# Side-chain swaps in a nanobody against a clostridial TIGR04076 family protein

The target was a TIGR04076 family protein from Clostridia.

Target sequence: MGRVRITVLHKSFFPELANTYLTDGDAVGPCDLLEEGQVYLYEGDGEKPTGFCPWAWADLFRYVCALAAGADYSPWHKQAGAQLRCCSDGVRPVAFYLERID

Starting nanobody, numbered sequentially along the chain: QVQLQESGGGLVQAGGSLRLSCAASGSNFSSLSFGWYRQAPGKEREFVAGILTPVLTLYADSVKGRFTISRDNAKNTVYLQMNSLKPEDTAVYYCAVPDPDANLKELALEEKYEYWGQGTQVTVSS

The predicted pose of the binder on its target:
């Protein structure tokens, strides 16, 4: 099983959706748990990296495991052994870049 | 395990341009992050630019807008395009590879780097 690097690429935010559907939506902003440029390392052991978001982990786990096992999404993705994913937050999703590193 | 070889240094007039190259071998290139550092005579080695992914780059304030870091995974090469060069840019330039868990801001921390090239001299005349 290879190791997989998870990089926080981009924090999205849809303020119109927050204002329309969330209580106190005008006080809602981008994800406050993760910062762009943060890096987390999956060690191939089935465990969430320390400090990573448990919700995003649930969304990403199967993709992380597939990459660790050798999945290759080229030419759909330009880089072999990598995939762009996001968490499932409806108003402030975070985009992650997943790379098998060995 | 990772070997790095810089090239492209030389003498250039102020206002000119150079492109440095860093060829990497001994590991899967696409999985590596990179930093460029420089050291002028009698000074501490300082961060210039880093690249974590094709989109995530970090620049020292002194080079922002003038230098561009990039990579070509097909050629196993990292580049530093240096424009509008100044005499203050005179230094030996090093490429380096950090720990795989280094985040974007940590590319500016010299202690996060395991592998270093031998350096290439850039001299900017006035």
């Amino acid at each position: 099983m290879g190791r997989v690097r998870i990089t926080v690429l981009h924090k999205s935010f849809f303020p119109e959706l927050a204002n329309t559907y969330l209580t106190d939506g005008d006080a809602v902003g981008p994800c406050d748990l993760l910062e762009e440029g943060q890096v987390y390392l999956y060690e191939g052991d089935g465990e969430k990296p320390t400090g990573f978001c448990p919700w995003a982990w649930a969304d990403l786990f199967r993709y992380v495991c597939a990459l660790a096992a050798g999945a290759d999404y080229s030419p759909w993705h330009k880089q072999a052994g990598a995939q762009l994913r996001c968490c499932s937050d409806g108003v402030r999703p975070v985009a992650f870049y997943l790379e098998r590193i060995d | 395990q990772v070997q790095l070889q810089e090239s492209g240094g030389g003498l250039v007039q102020a206002g000119g341009s150079l492109r440095l190259s860093c060829a990497a071998s001994g590991s899967n290139f696409s999985s590596l992050s990179f930093g460029w550092y420089r050291q002028a005579p009698g000074k501490e080695r300082e961060f210039v630019a880093g690249i974590l992914t094709p989109v995530l780059t970090l620049y020292a304030d002194s080079v922002k807008g003038r230098f561009t870091i990039s990579r070509d995974n097909a050629k196993n090469t990292v580049y530093l395009q240096m424009n509008s060069l100044k005499p203050e840019d005179t230094a030996v330039y090093y490429c380096a590879v950090p720990d795989p868990d280094a985040n974007l801001k940590e590319l500016a921390l010299e202690e996060k780097y395991e592998y270093w090239g031998q350096g290439t001299q850039v001299t900017v005349s006035s």

Binding was never measured, and all structures and outcomes described here are computed predictions.

## Step 1: L52->P/L56->N

Two leucines in the binder's CDR2 loop were replaced: L52, which rested against target V39, and L56, which lay on target L9. The predicted effect was much weaker binding. Neither new residue held a steady contact, while binder N103 traded its packing on target V39 for a hydrogen bond to that residue's backbone. The loss of nonpolar contact probably outweighed the new bond, and the starting design remained the baseline.

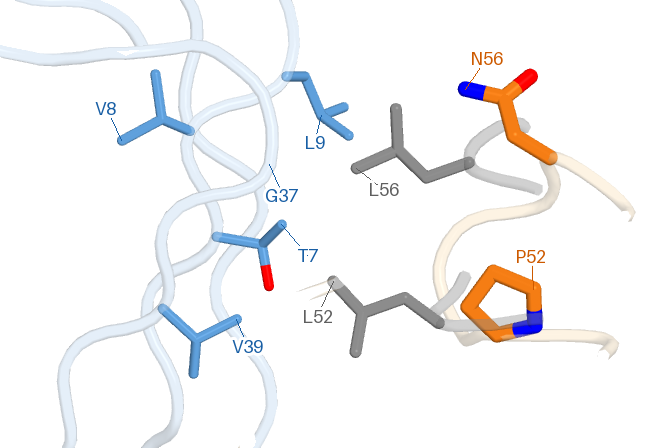
L52->P/L56->N near target T7, V8, L9, G37 and V39, with old side chains in gray, new ones in orange and target residues in blue. In every panel, a dashed line is a polar contact in that particular model; only those that persist from model to model count as bonds in the text.

## Step 2: S31->T/L52->F/T53->I

In CDR1, S31 hydrogen-bonded through its backbone to target R5 and leaned on target I101. In CDR2, L52 met target V39, and T53 grazed target T7, L9, Y97 and E99. The computed binding call for the three swaps was a large loss. The variant could not be placed reliably on the target, so no contacts were available to single out a cause.

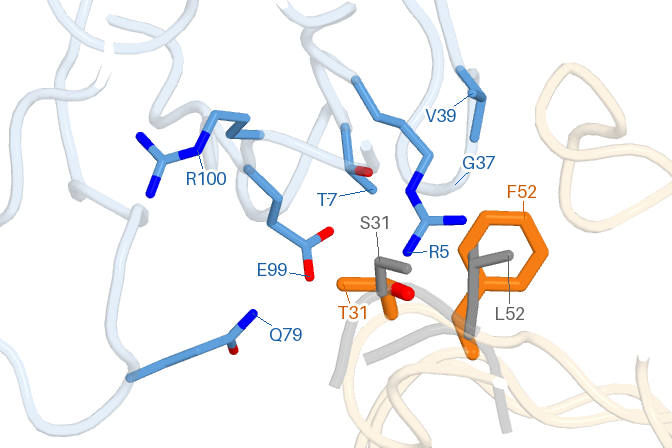
S31->T/L52->F with target R5, T7, V39, Q79 and E99.

## Step 3: S30->L/T53->K/N103->Q

Alongside the lightly engaged T53, this step changed CDR1 S30, which packed against target Q79 and made a backbone hydrogen bond to it, and CDR3 N103, which lay along target Q38 and V39. The predicted change in binding was a large decrease. No dependable binding arrangement emerged. All three side chains had grown, so crowding was one possible cause.

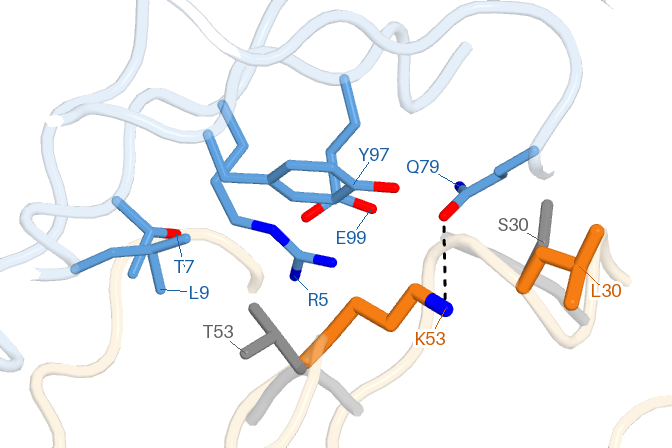
S30->L/T53->K with target R5, T7, L9, Q79, Y97 and E99.

## Step 4: S33->T/L104->Y

S33 in CDR1 only brushed target R5, whereas L104 in CDR3 sat against target G37 and shared a main-chain hydrogen bond with it. Applied to this binder, the pair was predicted to be detrimental to binding. T33 still scarcely reached the arginine, and Y104 kept both interactions with the glycine, so the contacts did not explain the decline.

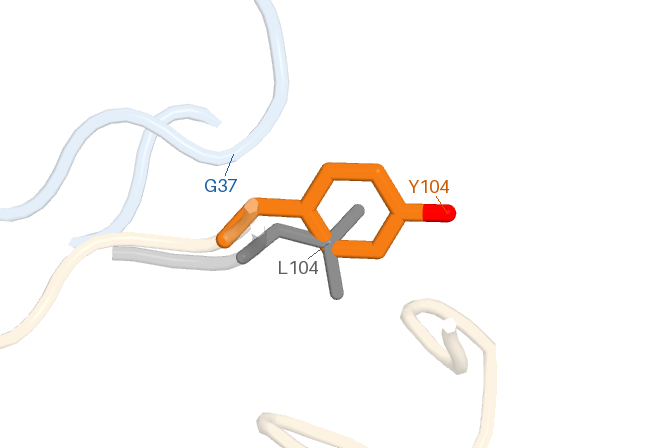
L104->Y beside target G37.

## Step 5: S30->F/N103->Y

Aromatic rings replaced binder S30, at target Q79, and binder N103, at target Q38 and V39. The expected effect was much weaker binding. The nanobody's position became uncertain, perhaps because one or both sites lacked room for a ring. The starting design was still the baseline.

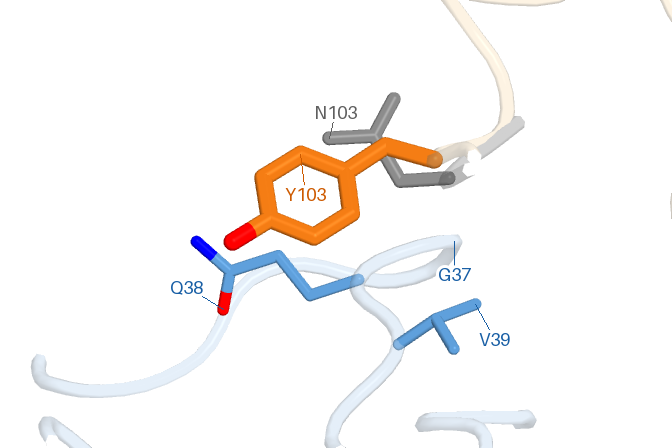
N103->Y beside target G37, Q38 and V39.

## Step 6: S31->T/S33->F

Both swaps fell in CDR1, where S31 engaged target R5 and I101 and S33 made only glancing contact with that arginine. The computed binding call was a gain, and this variant became the baseline.

T31 preserved the serine's contacts, while F33 packed against target R5 and V39. Binder L56 also reached target G37, although binder S30 lost its hydrogen bond to target Q79 and binder L52 left target V39. A phenyl ring can cover both a valine and the flat face of an arginine, which made F33 the more plausible contributor, but neither swap was tested alone.

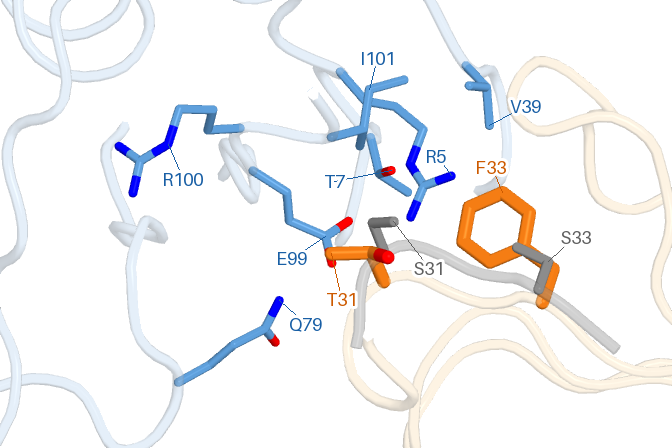
S31->T/S33->F with target R5, T7, V39, Q79 and I101.

## Step 7: N103->L

Binder N103, next to target Q38 and V39, was exchanged for a nonpolar residue of similar size. The predicted change in binding was a steep decrease, and no reliable complex was obtained. Because the swap was made alone, it suggested that this part of the target strand suited a polar partner, possibly because of its exposed backbone groups.

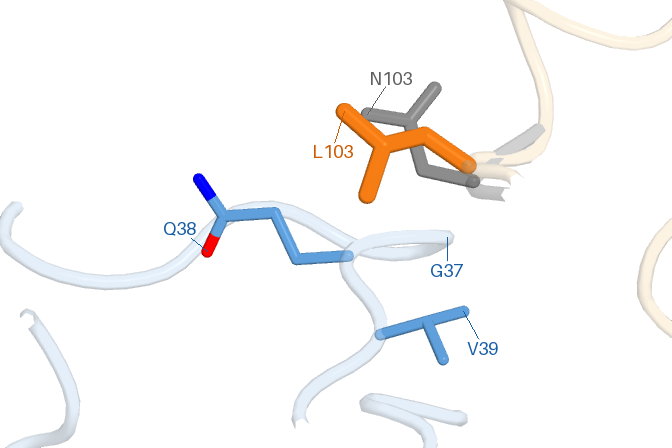
N103->L beside target G37, Q38 and V39.

## Step 8: P100->D

P100 in CDR3 made a backbone hydrogen bond to target R5 and rested on target I101. In this binder, aspartate was predicted to be neutral for binding. D100 kept both contacts and added a salt bridge to target R3. The cost of stripping water from the charges, or of losing proline's rigidity, may have cancelled the benefit. The baseline kept its proline.

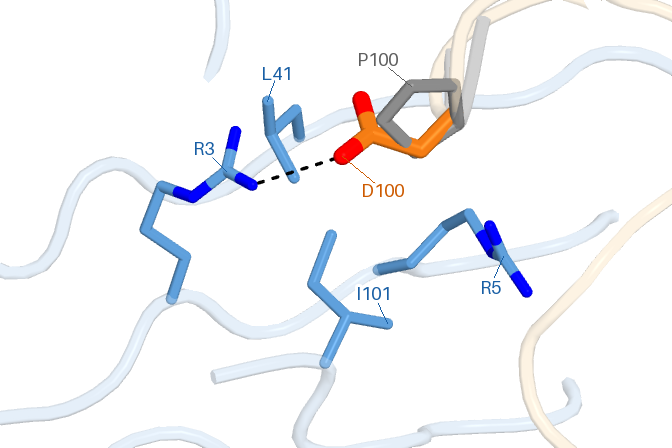
P100->D with target R3, R5, L41 and I101.

## Step 9: D101->L

D101 in CDR3 only skimmed target V39. The predicted effect of leucine was stronger binding, and the swap was carried forward. L101 packed against target L41, while binder N103 loosened its contact with target V39. Replacing a poorly engaged charge with a hydrocarbon side chain probably allowed this nonpolar patch to be buried more favorably.

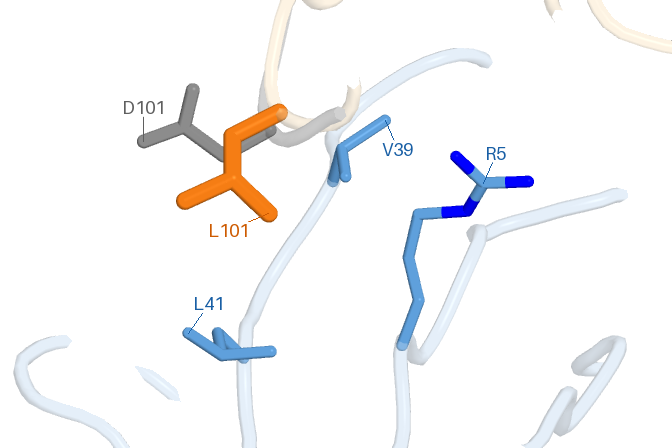
D101->L with target R5, V39 and L41.

## Step 10: F33->L/L56->P

Binder F33 covered target R5 and V39, and binder L56 spanned target L9 and G37. The computed binding call for replacing both was a heavy loss. The variant had no trustworthy placement. Removing the ring and putting a proline into CDR2 could each have disturbed the packing, but their effects could not be separated.

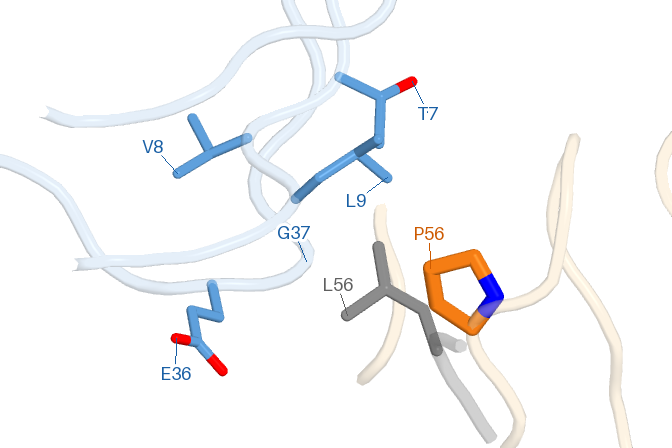
L56->P with target T7, V8, L9, E36 and G37.

## Step 11: L101->P

The recently introduced binder L101, which lay against target L41, was changed to proline. Predicted binding decreased sharply, and the bound arrangement was left unresolved. Nonpolar character alone seemed insufficient here: proline lacks leucine's reach and may also have forced an unsuitable bend on CDR3.

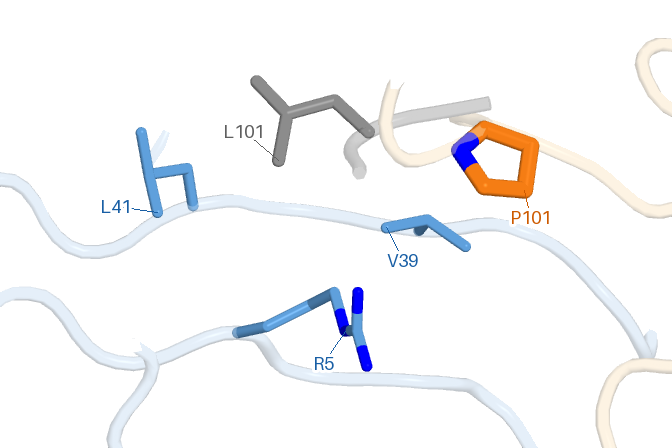
L101->P laid onto the earlier design's pose, with target R5, V39 and L41.

## Step 12: L52->Y

In the current baseline, CDR2 L52 rested against target G37. Applied to this binder, tyrosine was predicted to be strongly detrimental to binding. Y52 lay on target T7 and V39 instead, and binder N103 gained a hydrogen bond to the backbone of target V39. These contacts did not account for the loss, although the larger ring may have shifted the loop away from a better fit.

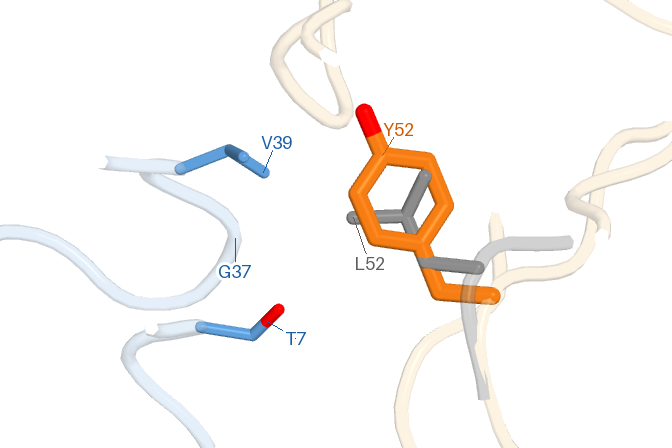
L52->Y with target T7, G37 and V39.

## Step 13: A108->P

A108 in CDR3 had no lasting contact with the target. With proline there, binding was expected to be neither stronger nor weaker. P108 also stayed clear of the target, and the loop apparently tolerated the added constraint. The baseline was unchanged.

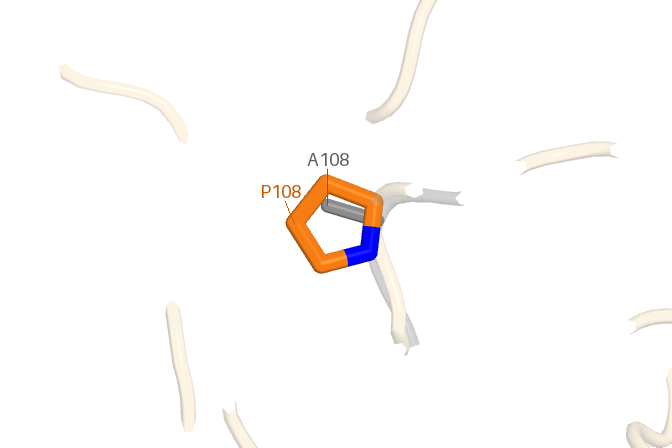
A108->P, with no target residue near enough to be drawn.

## Step 14: L104->I

Binder L104, paired through its main chain with target G37 and packed against it, was replaced by its isomer. The computed binding call was essentially no change. I104 retained both interactions, consistent with a hydrogen bond that did not involve the side chain. Leucine stayed in the baseline.

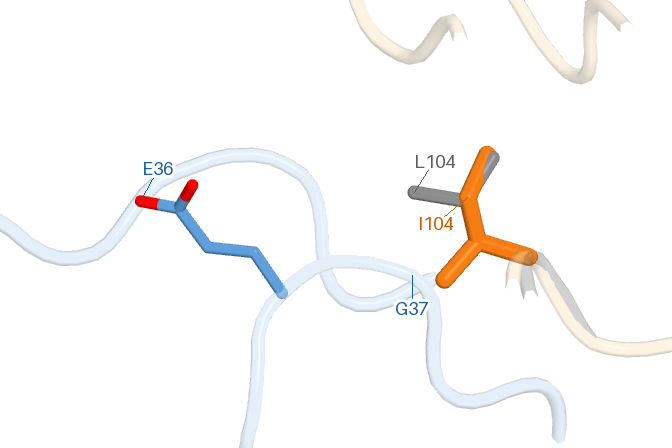
L104->I beside target E36 and G37.

## Step 15: S30->A/N103->E/A108->P

Binder S30 leaned on target Q79, binder N103 by now only grazed target G37, Q38 and V39, and binder A108 made no steady contact. The predicted change in binding was an increase, and all three swaps entered the baseline.

A30 kept the serine's packing and P108 remained off the interface. E103 settled against target Q38 and V39 and hydrogen-bonded to the valine's backbone. Glutamate's longer reach and polar tip offered a plausible explanation, particularly as A108->P alone had appeared neutral. However, N103->E was never isolated, and a similar hydrogen bond had accompanied predicted losses in steps 1 and 12.

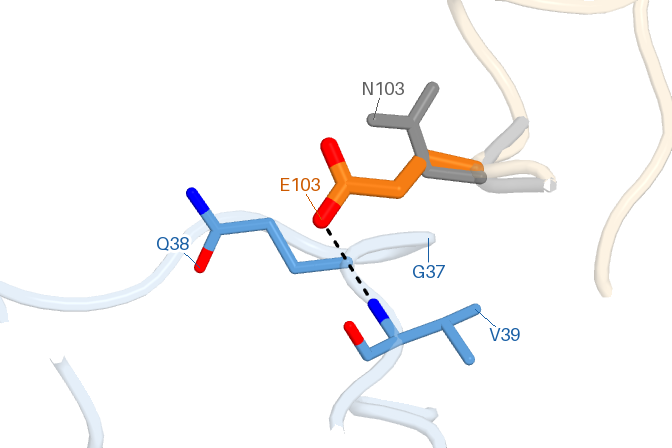
N103->E beside target G37, Q38 and V39.

## Step 16: A102->N

A102 in CDR3, between two residues that engaged the target, itself only brushed target V39. In this binder, asparagine was predicted to be highly detrimental to binding. No convincing complex formed. The faint original contact did not explain this, but a small residue may have been needed to maintain the loop's shape.

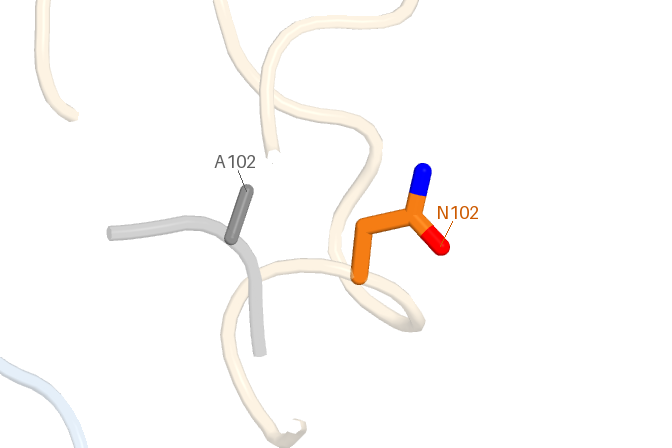
A102->N, with no target residue close enough to appear.

## Step 17: F33->P/L104->F

This step removed the ring of binder F33 from target R5 and V39 and introduced one at binder L104, on target G37. The modelled effect was much weaker binding, and the nanobody could not be positioned with confidence. Proline may have cost CDR1 both packing and shape, though the ring at position 104 could also have contributed.

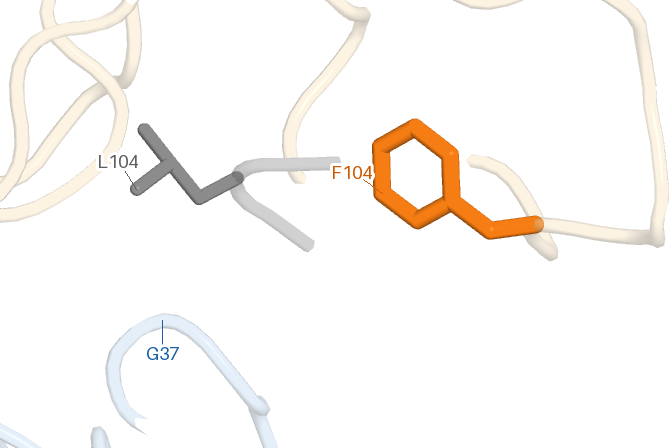
L104->F laid onto the earlier design's pose, beside target G37.

## Step 18: T53->V/L56->F/L101->Q

In CDR2, T53 now rested on target L9, and L56 covered target L9, E36 and G37. In CDR3, L101 met target L41. The computed binding call for the three swaps was a large loss, with no reliable placement. The missing hydroxyl at position 53, the extra bulk at 56 and the polar amide at 101 were all possible causes. The baseline was retained.

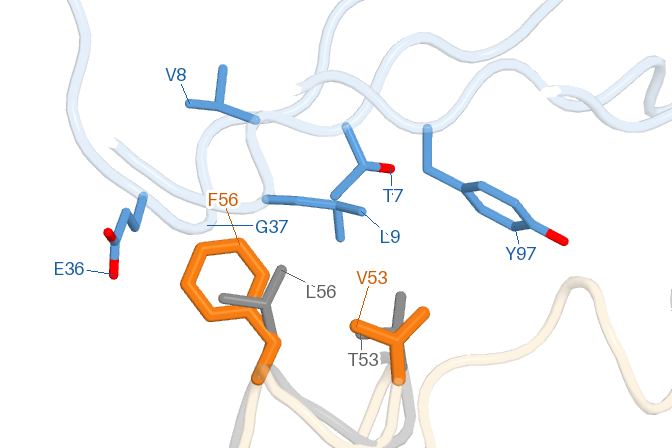
T53->V/L56->F laid onto the earlier design's pose, with target T7, V8, L9, E36, G37 and Y97.

## The design carrying S30->A/S31->T/S33->F/D101->L/N103->E/A108->P

The best design was the one reached in step 15, which also carried the swaps from steps 6 and 9. Its interface was modelled with confidence, and its predicted binding was far better than that of the starting nanobody.

Final sequence: QVQLQESGGGLVQAGGSLRLSCAASGSNFATLFFGWYRQAPGKEREFVAGILTPVLTLYADSVKGRFTISRDNAKNTVYLQMNSLKPEDTAVYYCAVPDPLAELKELPLEEKYEYWGQGTQVTVSS

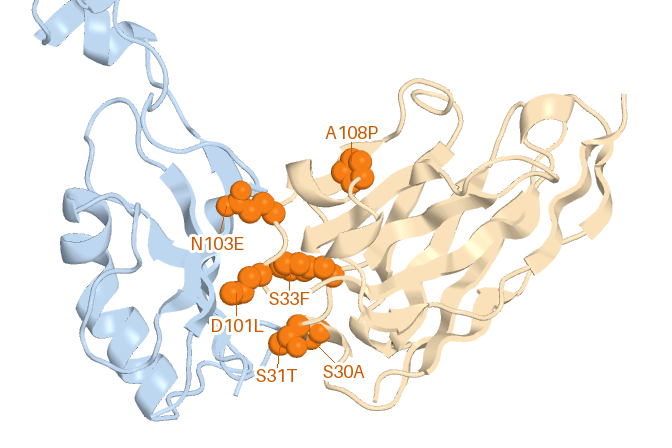
The whole final complex, with the target in pale blue, the binder in pale orange and the side chains that differ from the start as orange spheres.

## What the predictions favored

The predictions favored nonpolar packing across the target's strands, anchored by backbone hydrogen bonds. The preferred binder had an aromatic ring at position 33 over target R5 and V39, and a leucine at 101 against target L41, the only gain traced to a single swap. In CDR2, L52, T53 and L56 together covered target L9, E36 and G37, and every variant that altered them fared far worse, although only position 52 was changed alone. Binder position 103 appeared to suit a polar side chain, such as glutamate, able to reach the backbone of target V39.

The backbones of binder T31 and P100 held target R5, and that of binder L104 paired with target G37. These anchors allowed some latitude, with aspartate tolerated at 100 and isoleucine at 104. Small residues were favored at binder position 30, beside target Q79, and at 102.

Single swaps argued against tyrosine at binder position 52, proline at 101, asparagine at 102 and leucine at 103. Combined swaps cast less certain doubt on prolines at 33, 52 and 56, bulky residues at 30, and rings at 103 or 104. An added salt bridge or hydrogen bond was not in itself enough to improve predicted binding.